A nanobody against a bacterial IS200-like transposase domain

The starting design was a nanobody of 124 residues, set against a bacterial protein with a transposase IS200-like domain. All structures and outcomes here are computational predictions, and none comes from an assay.

Target sequence: MPGTYSQILLHIVYSTKHREPWITDDIAERLYSYIGGIVRAEGGSLYSIGGIEDHVHLYLRWKPGTAVSDLMRTVKARSSLWIHNTFPHMAAFAWQEGYSVFSVSKSQEDAVKRYIATQAEHHQKGDFKSELLRLLRAHGVEFEERYVFD

Starting nanobody sequence: QVQLVESGGGLVQAGGSLRLSCAASGRTSSLYTMGWFRQAPGKEREFVAAIYRSGGSTYYADSVKGRFTISRDNAKNTVYLQMNSLKPEDTAVYYCAASYGILFLFTEELFNYWGQGTQVTVSS

Co-folded model of the target and the binder:
């Protein structure tokens, strides 16, 4: 967009449907790289992606002219199709409906980068639930716990 | 935990070559990005090169493209930096770094683990 200046940094978090541990080490690099390609094709800049078997964290710069919901719909749709076409044994794979998105101020960027980098050190089932609740509280998002993991 | 140990630094004449090695130990299976940074005296630590675990994707700073090659041997959990056509401005402490994430931006904050560094000195 000519004459438009923006710095929109986003931390996006979402999981596999029912938190099934589909994203094993043997597929993670390919899946993450594929998602990076989707974000770039949609006009964003993915800075990092990581996670464990049941969820992912995206750190990216986005543009002002397109809704984040449009990006996430495209990412989920295309990555699911790619998984189904690439790994026949994963025909049941699905992402959760929804996602969490948090803005990142430039002054907080280094801390968020370090936080995202440490997420894969949590290699235990159930860590996503605690992690998401901490993120929601830290960002002042109002929620009812029973609906967050619906 | 993960430990990274660099080796291969030293003194070399301009135009010469060195090969740095970084041996990773501990829980290394989820280290999807490994790479090299360097820091010259009085300067900020800067990105040099990165490689993904598969070995298929490599990335280089503009200042080293065509002269340096990053590679890895997954059987040994070791990443290499082949440095050719060395210049005095390549003189620095070289640090190995590793991340659990797939990175598209190579800044210090996105790397989980760091080696202690190995000195490379290029004489004119």
């Amino acid at each position: 967009m000519p004459g438009t200046y923006s710095q929109i940094l986003l931390h996006i978090v979402y999981s596999t449907k029912h938190r099934e541990p589909w994203i094993t080490d043997d597929i993670a690099e390919r899946l993450y790289s594929y998602i990076g390609g989707i974000v770039r094709a949609e006009g964003g800049s993915l800075y990092s992606i990581g996670g464990i078997e049941d969820h992912v964290h995206l750190y990216l710069r986005w543009k002002p002219g397109t809704a984040v919901s449009d990006l996430m719909r495209t990412v989920k749709a295309r990555s699911s199709l790619w998984i189904h076409n690439t790994f026949p044994h994963m025909a049941a794979f699905a992402w959760q409906e929804g996602y969490s998105v948090f803005s990142v101020s430039k002054s907080q960027e280094d801390a968020v980068k370090r936080y995202i980098a440490t997420q894969a050190e949590h290699h235990q089932k159930g860590d996503f639930k605690s992690e998401l609740l901490r993120l929601l509280r830290a960002h002042g998002v109002e929620f009812e716990e029973r609906y967050v993991f619906d | 935990q993960v430990q990274l140990v660099e080796s291969g630094g030293g003194l070399v004449q301009a135009g010469g070559s060195l090969r740095l090695s970084c041996a990773a130990s501990g829980r290394t299976s989820s280290l999807y990005t490994m790479g090299w940074f360097r820091q010259a005296p009085g300067k900020e630590r800067e990105f040099v090169a990165a490689i993904y675990r598969s070995g298929g994707s490599t990335y280089y700073a503009d200042s080293v493209k065509g002269r340096f090659t990053i590679s890895r041997d997954n059987a040994k959990n070791t990443v290499y930096l082949q440095m050719n056509s060395l210049k005095p401005e390549d003189t620095a402490v070289y640090y190995c770094a590793a991340s659990y994430g797939i990175l598209f931006l190579f800044t210090e904050e996105l790397f989980n683990y760091w080696g202690q560094g190995t000195q490379v000195t290029v004489s004119s």

Residues are numbered sequentially along each chain, not by an antibody scheme. The binder's CDR1 and CDR2 met the target's acidic D25 and E29. Its CDR3 ran along the target strand from L46 to I49, pairing backbone to backbone, and reached the helix that spans D110 to E121. Each trial made swaps in the current lead, initially this design.

Trial 1. The predicted effect of I102V/F104M on binding was strongly negative. In CDR3, I102 had packed on the target's E29, Y32 and I49, and F104 on its G36, L46 and Y47; both also made backbone hydrogen bonds to the strand. The variant could not be placed reliably. A shorter side chain and a lost ring may have loosened the packing around those bonds.

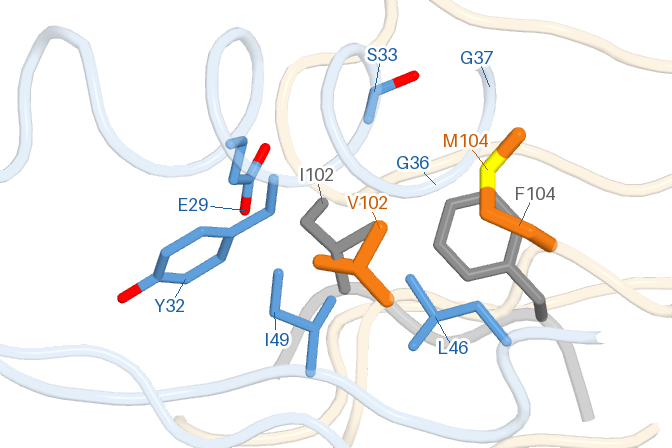
I102V/F104M near the target's Y32, G36, L46 and I49, with old side chains gray, new ones orange and target residues blue. These views use one predicted model apiece and draw its polar contacts as dashes; only those that persist from model to model count as bonds in the text.

Trial 2. With E109M/Y113S, the modelled interaction suffered greatly. In CDR3, M109 removed a like charge beside the target's D110 and still packed on it, but gave up E109's contacts with the target's K113 and R114. S113 lost the tyrosine's hydrogen bond to the target's E121. Despite some new packing elsewhere, the binder's S29 and T107 also lost hydrogen bonds. These losses apparently outweighed any relief from repulsion.

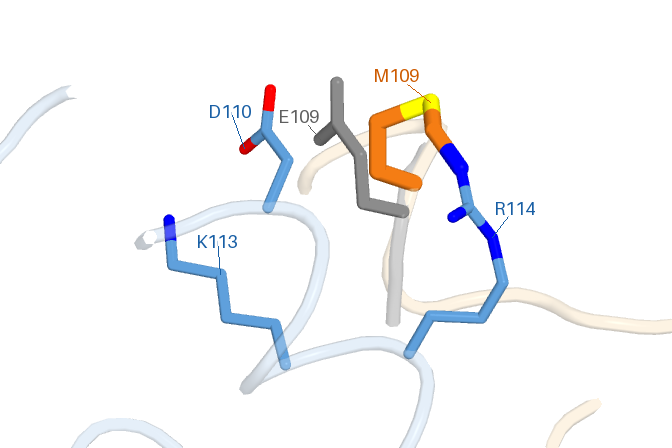
E109M with the target's D110, K113 and R114.

Trial 3. For S54G/I102T, predicted binding fell sharply, and no dependable pose emerged. S54, in CDR2, had hydrogen-bonded to the target's E29 through both backbone and side chain. Glycine lacks that hydroxyl, while threonine brought a small polar group to the largely greasy site of I102. Either change could have been costly.

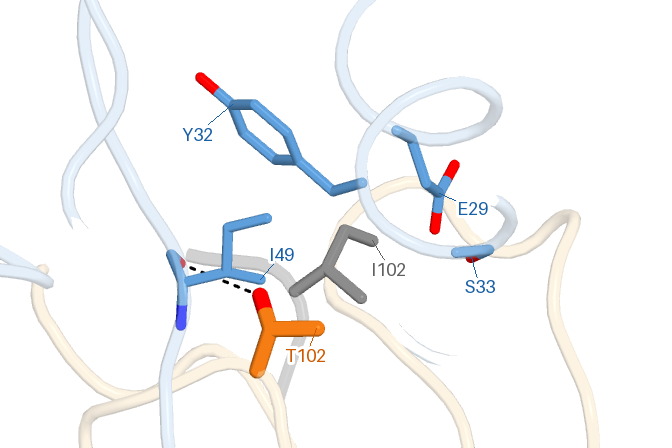
I102T with the target's E29, Y32, S33 and I49.

Trial 4. For the S54T/F104L variant, computed affinity dropped far below that of the current lead. The swaps kept a hydroxyl at 54 and a hydrophobic group at 104, yet the binder's position became uncertain. Shape may have mattered: threonine adds a branch, and leucine cannot reproduce the flat face that F104 laid over the target's G36.

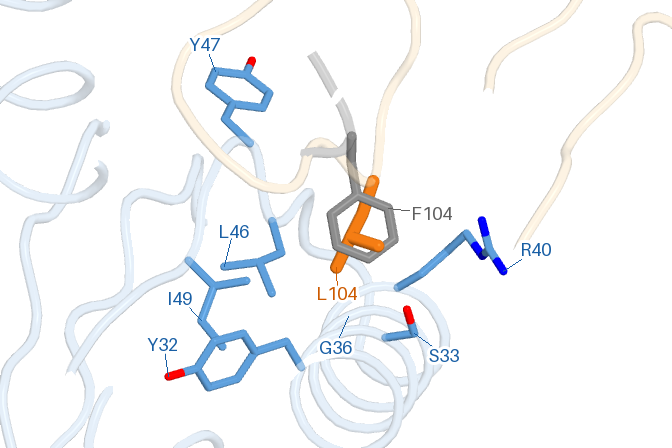
F104L among the target's G36, L46, Y47 and I49.

Trial 5. Our model estimated that Y32G/E109T greatly diminished binding. The binder's Y32, in CDR1, had hydrogen-bonded to the target's D25 and packed on its A28, E29 and Y32. Glycine could do none of this, and threonine had less reach than E109 toward the target's helix. No trustworthy pose showed which loss weighed more.

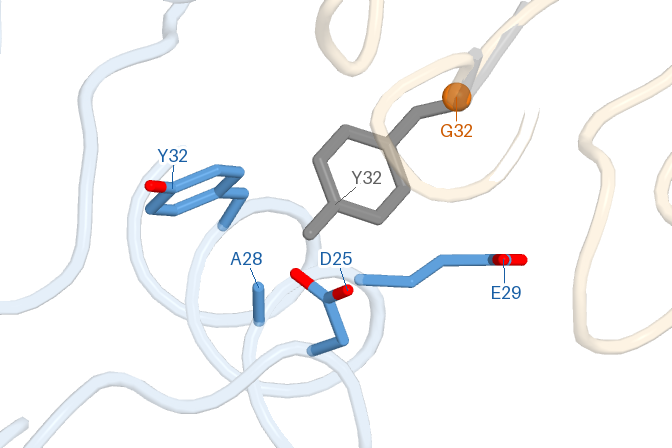
Y32G, laid onto the earlier design's pose, with the target's D25, A28, E29 and Y32.

Trial 6. In the Y52R/Y100S variant, the binder's predicted hold was much weaker, and its placement unresolved. Y52 in CDR2 had only grazed the target's E29 and S33, whereas Y100 in CDR3 had packed on its A120 and E121. Arginine might have paired with E29, but any such benefit seems not to have offset the loss of the aromatic rings.

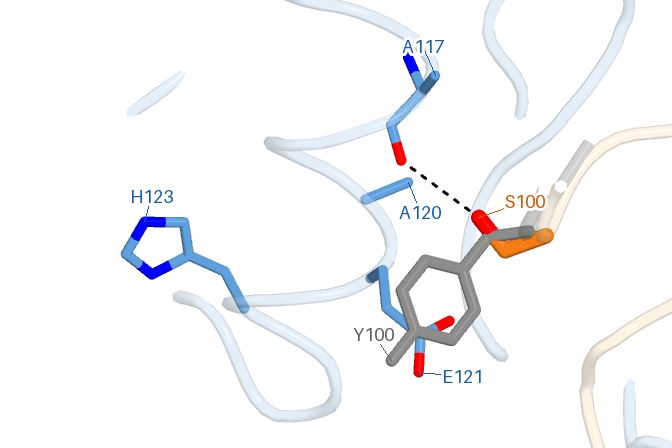
Y100S with the target's A117, A120, E121 and H123.

Trial 7. The computed effect of G101E/L105M was strongly negative, with no credible binding arrangement. In CDR3, G101 had lain lightly against the target's I49 and G50, and L105 had packed on its Y47 and bonded to that residue's backbone. Glutamate may have buried a charge in a mostly nonpolar spot, or flexible methionine may have supported the strand pairing less well.

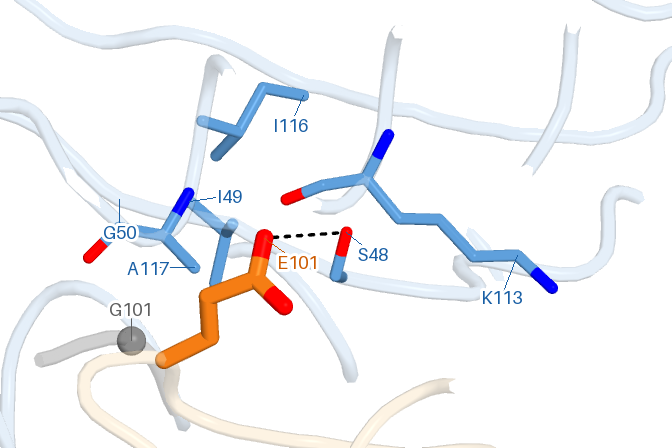
G101E among the target's S48, I49, G50, I116 and A117.

Trial 8. With S54I/I102T, the predicted interaction suffered severely, and again the binder could not be positioned with confidence. Isoleucine had no hydroxyl to offer the target's E29, and threonine offered less nonpolar surface to its Y32 and I49. I102T had now fared badly twice, though never without a swap at 54.

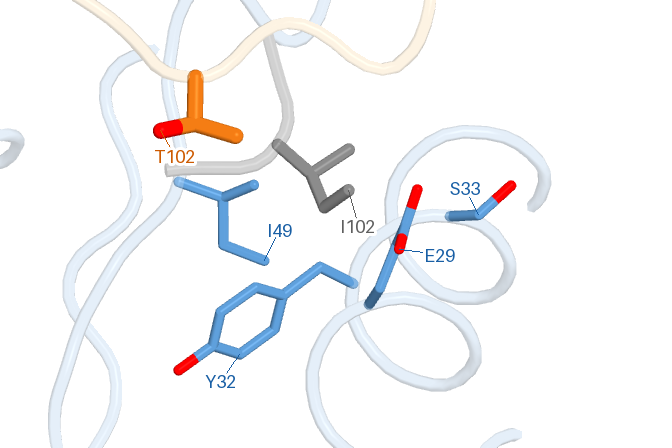
I102T beside the target's E29, Y32, S33 and I49.

Trial 9. For S29D/F104W, modelled binding declined steeply and the pose was left in doubt. S29 in CDR1 had hydrogen-bonded to the target's D25, so aspartate probably set one negative charge against another. Tryptophan kept an aromatic ring at 104, but may have been too broad for the space by the target's G36 and L46.

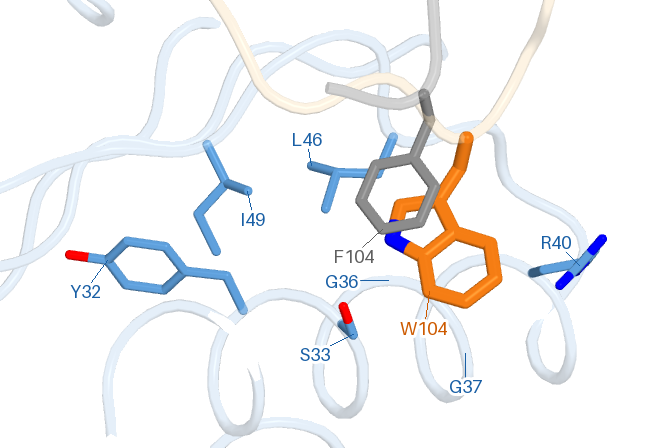
F104W among the target's Y32, G36, R40, L46 and I49.

Trial 10. For the R53W/I102P variant, expected affinity fell a long way, and no reliable complex was obtained. R53 in CDR2 had hydrogen-bonded to the backbone of the target's D25, a reach tryptophan was unlikely to copy. Proline has no backbone NH and restricts the chain, which plausibly disrupted the pairing of position 102 with the target's I49.

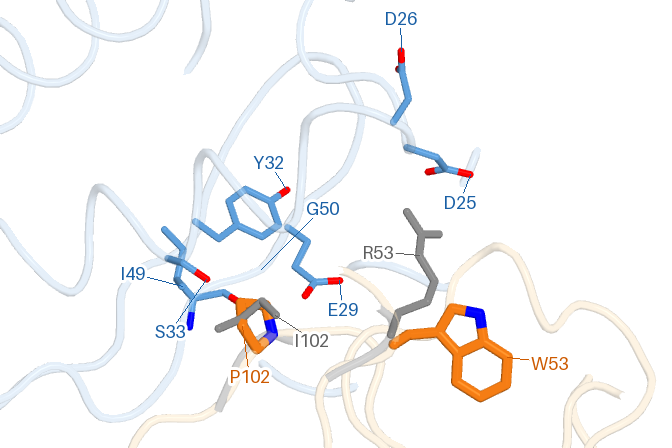
R53W/I102P, laid onto the earlier design's pose, with the target's D25, E29, Y32 and I49.

Trial 11. Our model estimated that S30K/Y32E diminished binding severely, leaving the fit undetermined. Both original CDR1 residues had hydrogen-bonded to the target's D25. Lysine could in principle complement that acid, but glutamate removed the tyrosine ring and probably faced repulsion from the target's D25 and E29.

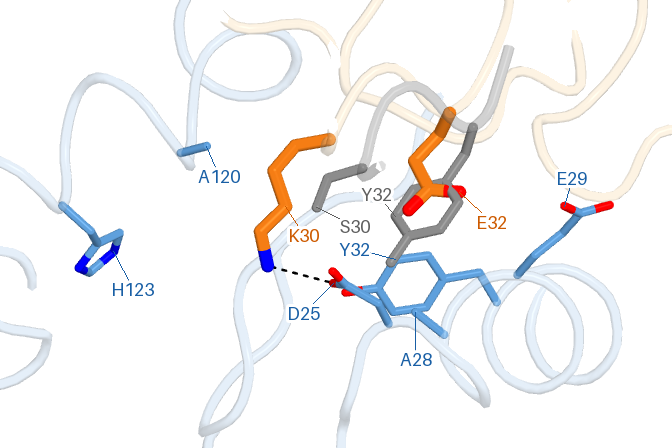
S30K/Y32E with the target's D25, A28, E29 and Y32.

Trial 12. In the R53K/G101Q variant, the predicted hold on the target was stronger. Where glycine had made only slight contact, Q101 packed on the target's I49, G50, I116 and A117 and hydrogen-bonded to its S48. K53 lost arginine's hydrogen bonds and merely brushed the target's E29, and CDR1 gave up some contacts. The gain therefore probably came from Q101, which filled space without the charge of the glutamate in trial 7, although neither was tested alone. This variant became the current lead.

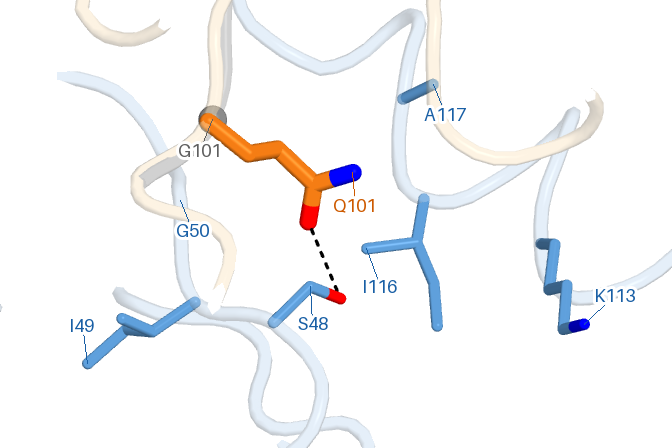
G101Q among the target's S48, I49, G50, I116 and A117.

Trial 13. The predicted effect of R27Y/Y32H was strongly negative. Position 27 in CDR1 stayed marginal, trading a light touch on the target's A120 and E121 for one on its Q124. H32 only skimmed the target, losing the tyrosine's hydrogen bond to D25 and its packing on A28. As with glycine and glutamate there, the likely problem was the missing phenol group.

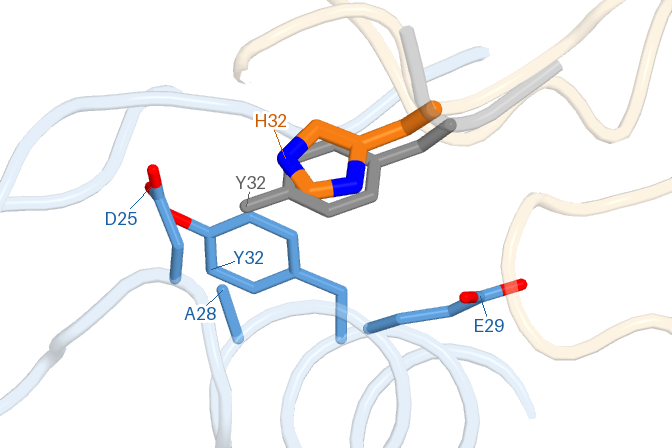
Y32H with the target's D25, A28, E29 and Y32.

Trial 14. With I102L/N112K, the modelled interaction benefited. L102 kept the backbone bond to the target's I49 and the packing on its E29 and Y32, while shifting side-chain contact from I49 to S33. Unlike valine, threonine or proline, leucine preserved isoleucine's bulk. Also in CDR3, K112 exchanged a hydrogen bond to the backbone of the target's A117 for a salt bridge with E121 and added packing on T118. CDR1 recovered the contacts lost in trial 12. Either swap may have contributed, and both passed into the current lead.

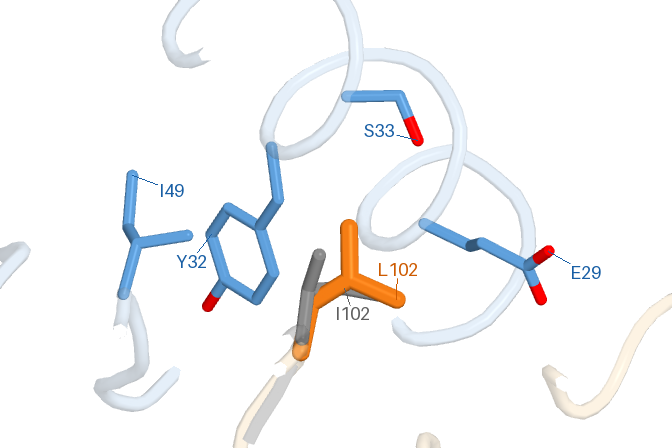
I102L with the target's E29, Y32, S33 and I49.

Trial 15. For Y52W/K53R, predicted binding improved. W52 packed on the target's S33, whereas the tyrosine had by now been resting on its E29. The restored R53 kept the backbone bond to E29 that lysine was making and regained the hydrogen bond to the backbone of the target's D25. A broader ring and arginine's longer reach may both have helped, and this variant became the current lead.

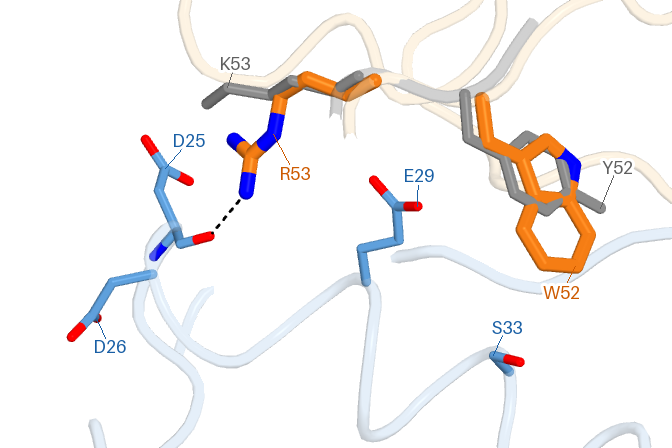
Y52W/K53R with the target's D25, D26, E29 and S33.

Trial 16. For the W52Q/K112N variant, computed affinity fell relative to the current lead. Q52 left the target's S33 and scarcely met its E29. N112 regained the bond to the backbone of the target's A117 but lost the salt bridge to E121. The binder's E109 gained a salt bridge with the target's K113, while its S29, Q101 and F104 each lost contact. The result was consistent with a preference for a ring at 52, a cation at 112, or both, and the swaps were not kept.

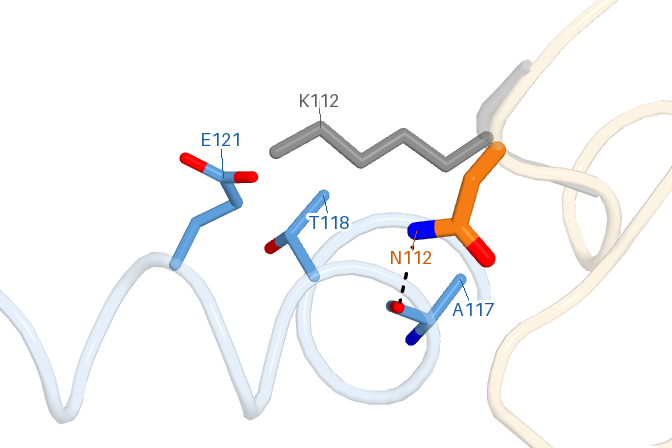
K112N with the target's A117, T118 and E121.

The best design overall came from trial 15. It carried Y52W/G101Q/I102L/N112K and was predicted to bind far better than the start, with a confidently modelled interface in which Q101 now hydrogen-bonded to the backbone of the target's G50.

Final nanobody sequence: QVQLVESGGGLVQAGGSLRLSCAASGRTSSLYTMGWFRQAPGKEREFVAAIWRSGGSTYYADSVKGRFTISRDNAKNTVYLQMNSLKPEDTAVYYCAASYQLLFLFTEELFKYWGQGTQVTVSS

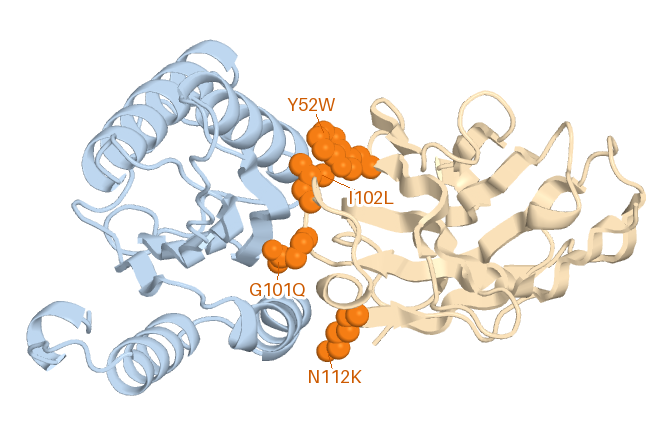
The whole final complex, with the target pale blue, the binder pale orange and side chains that differ from the start as orange spheres.

Because every trial paired its swaps, preferences at single positions remained inferences. The predictions favored a CDR3 whose backbone at 102, 104 and 105 paired with the target's I49 and Y47, supported by leucine at 102, phenylalanine at 104 and a neutral glutamine filling the space at 101. The target's D25 and E29 suited hydrogen-bond donors: the binder's S29, S30, Y32, R53 and S54, with tryptophan alongside at 52. The target's A120 and E121 suited a lysine at 112 and tyrosines at 100 and 113. The predictions disfavored variants with new acids at 29, 32 or 101, smaller residues or proline at 102, or replacements of the binder's Y32, S54 or F104. Even those that removed E109, despite its like-charged neighbor on the target, fared poorly.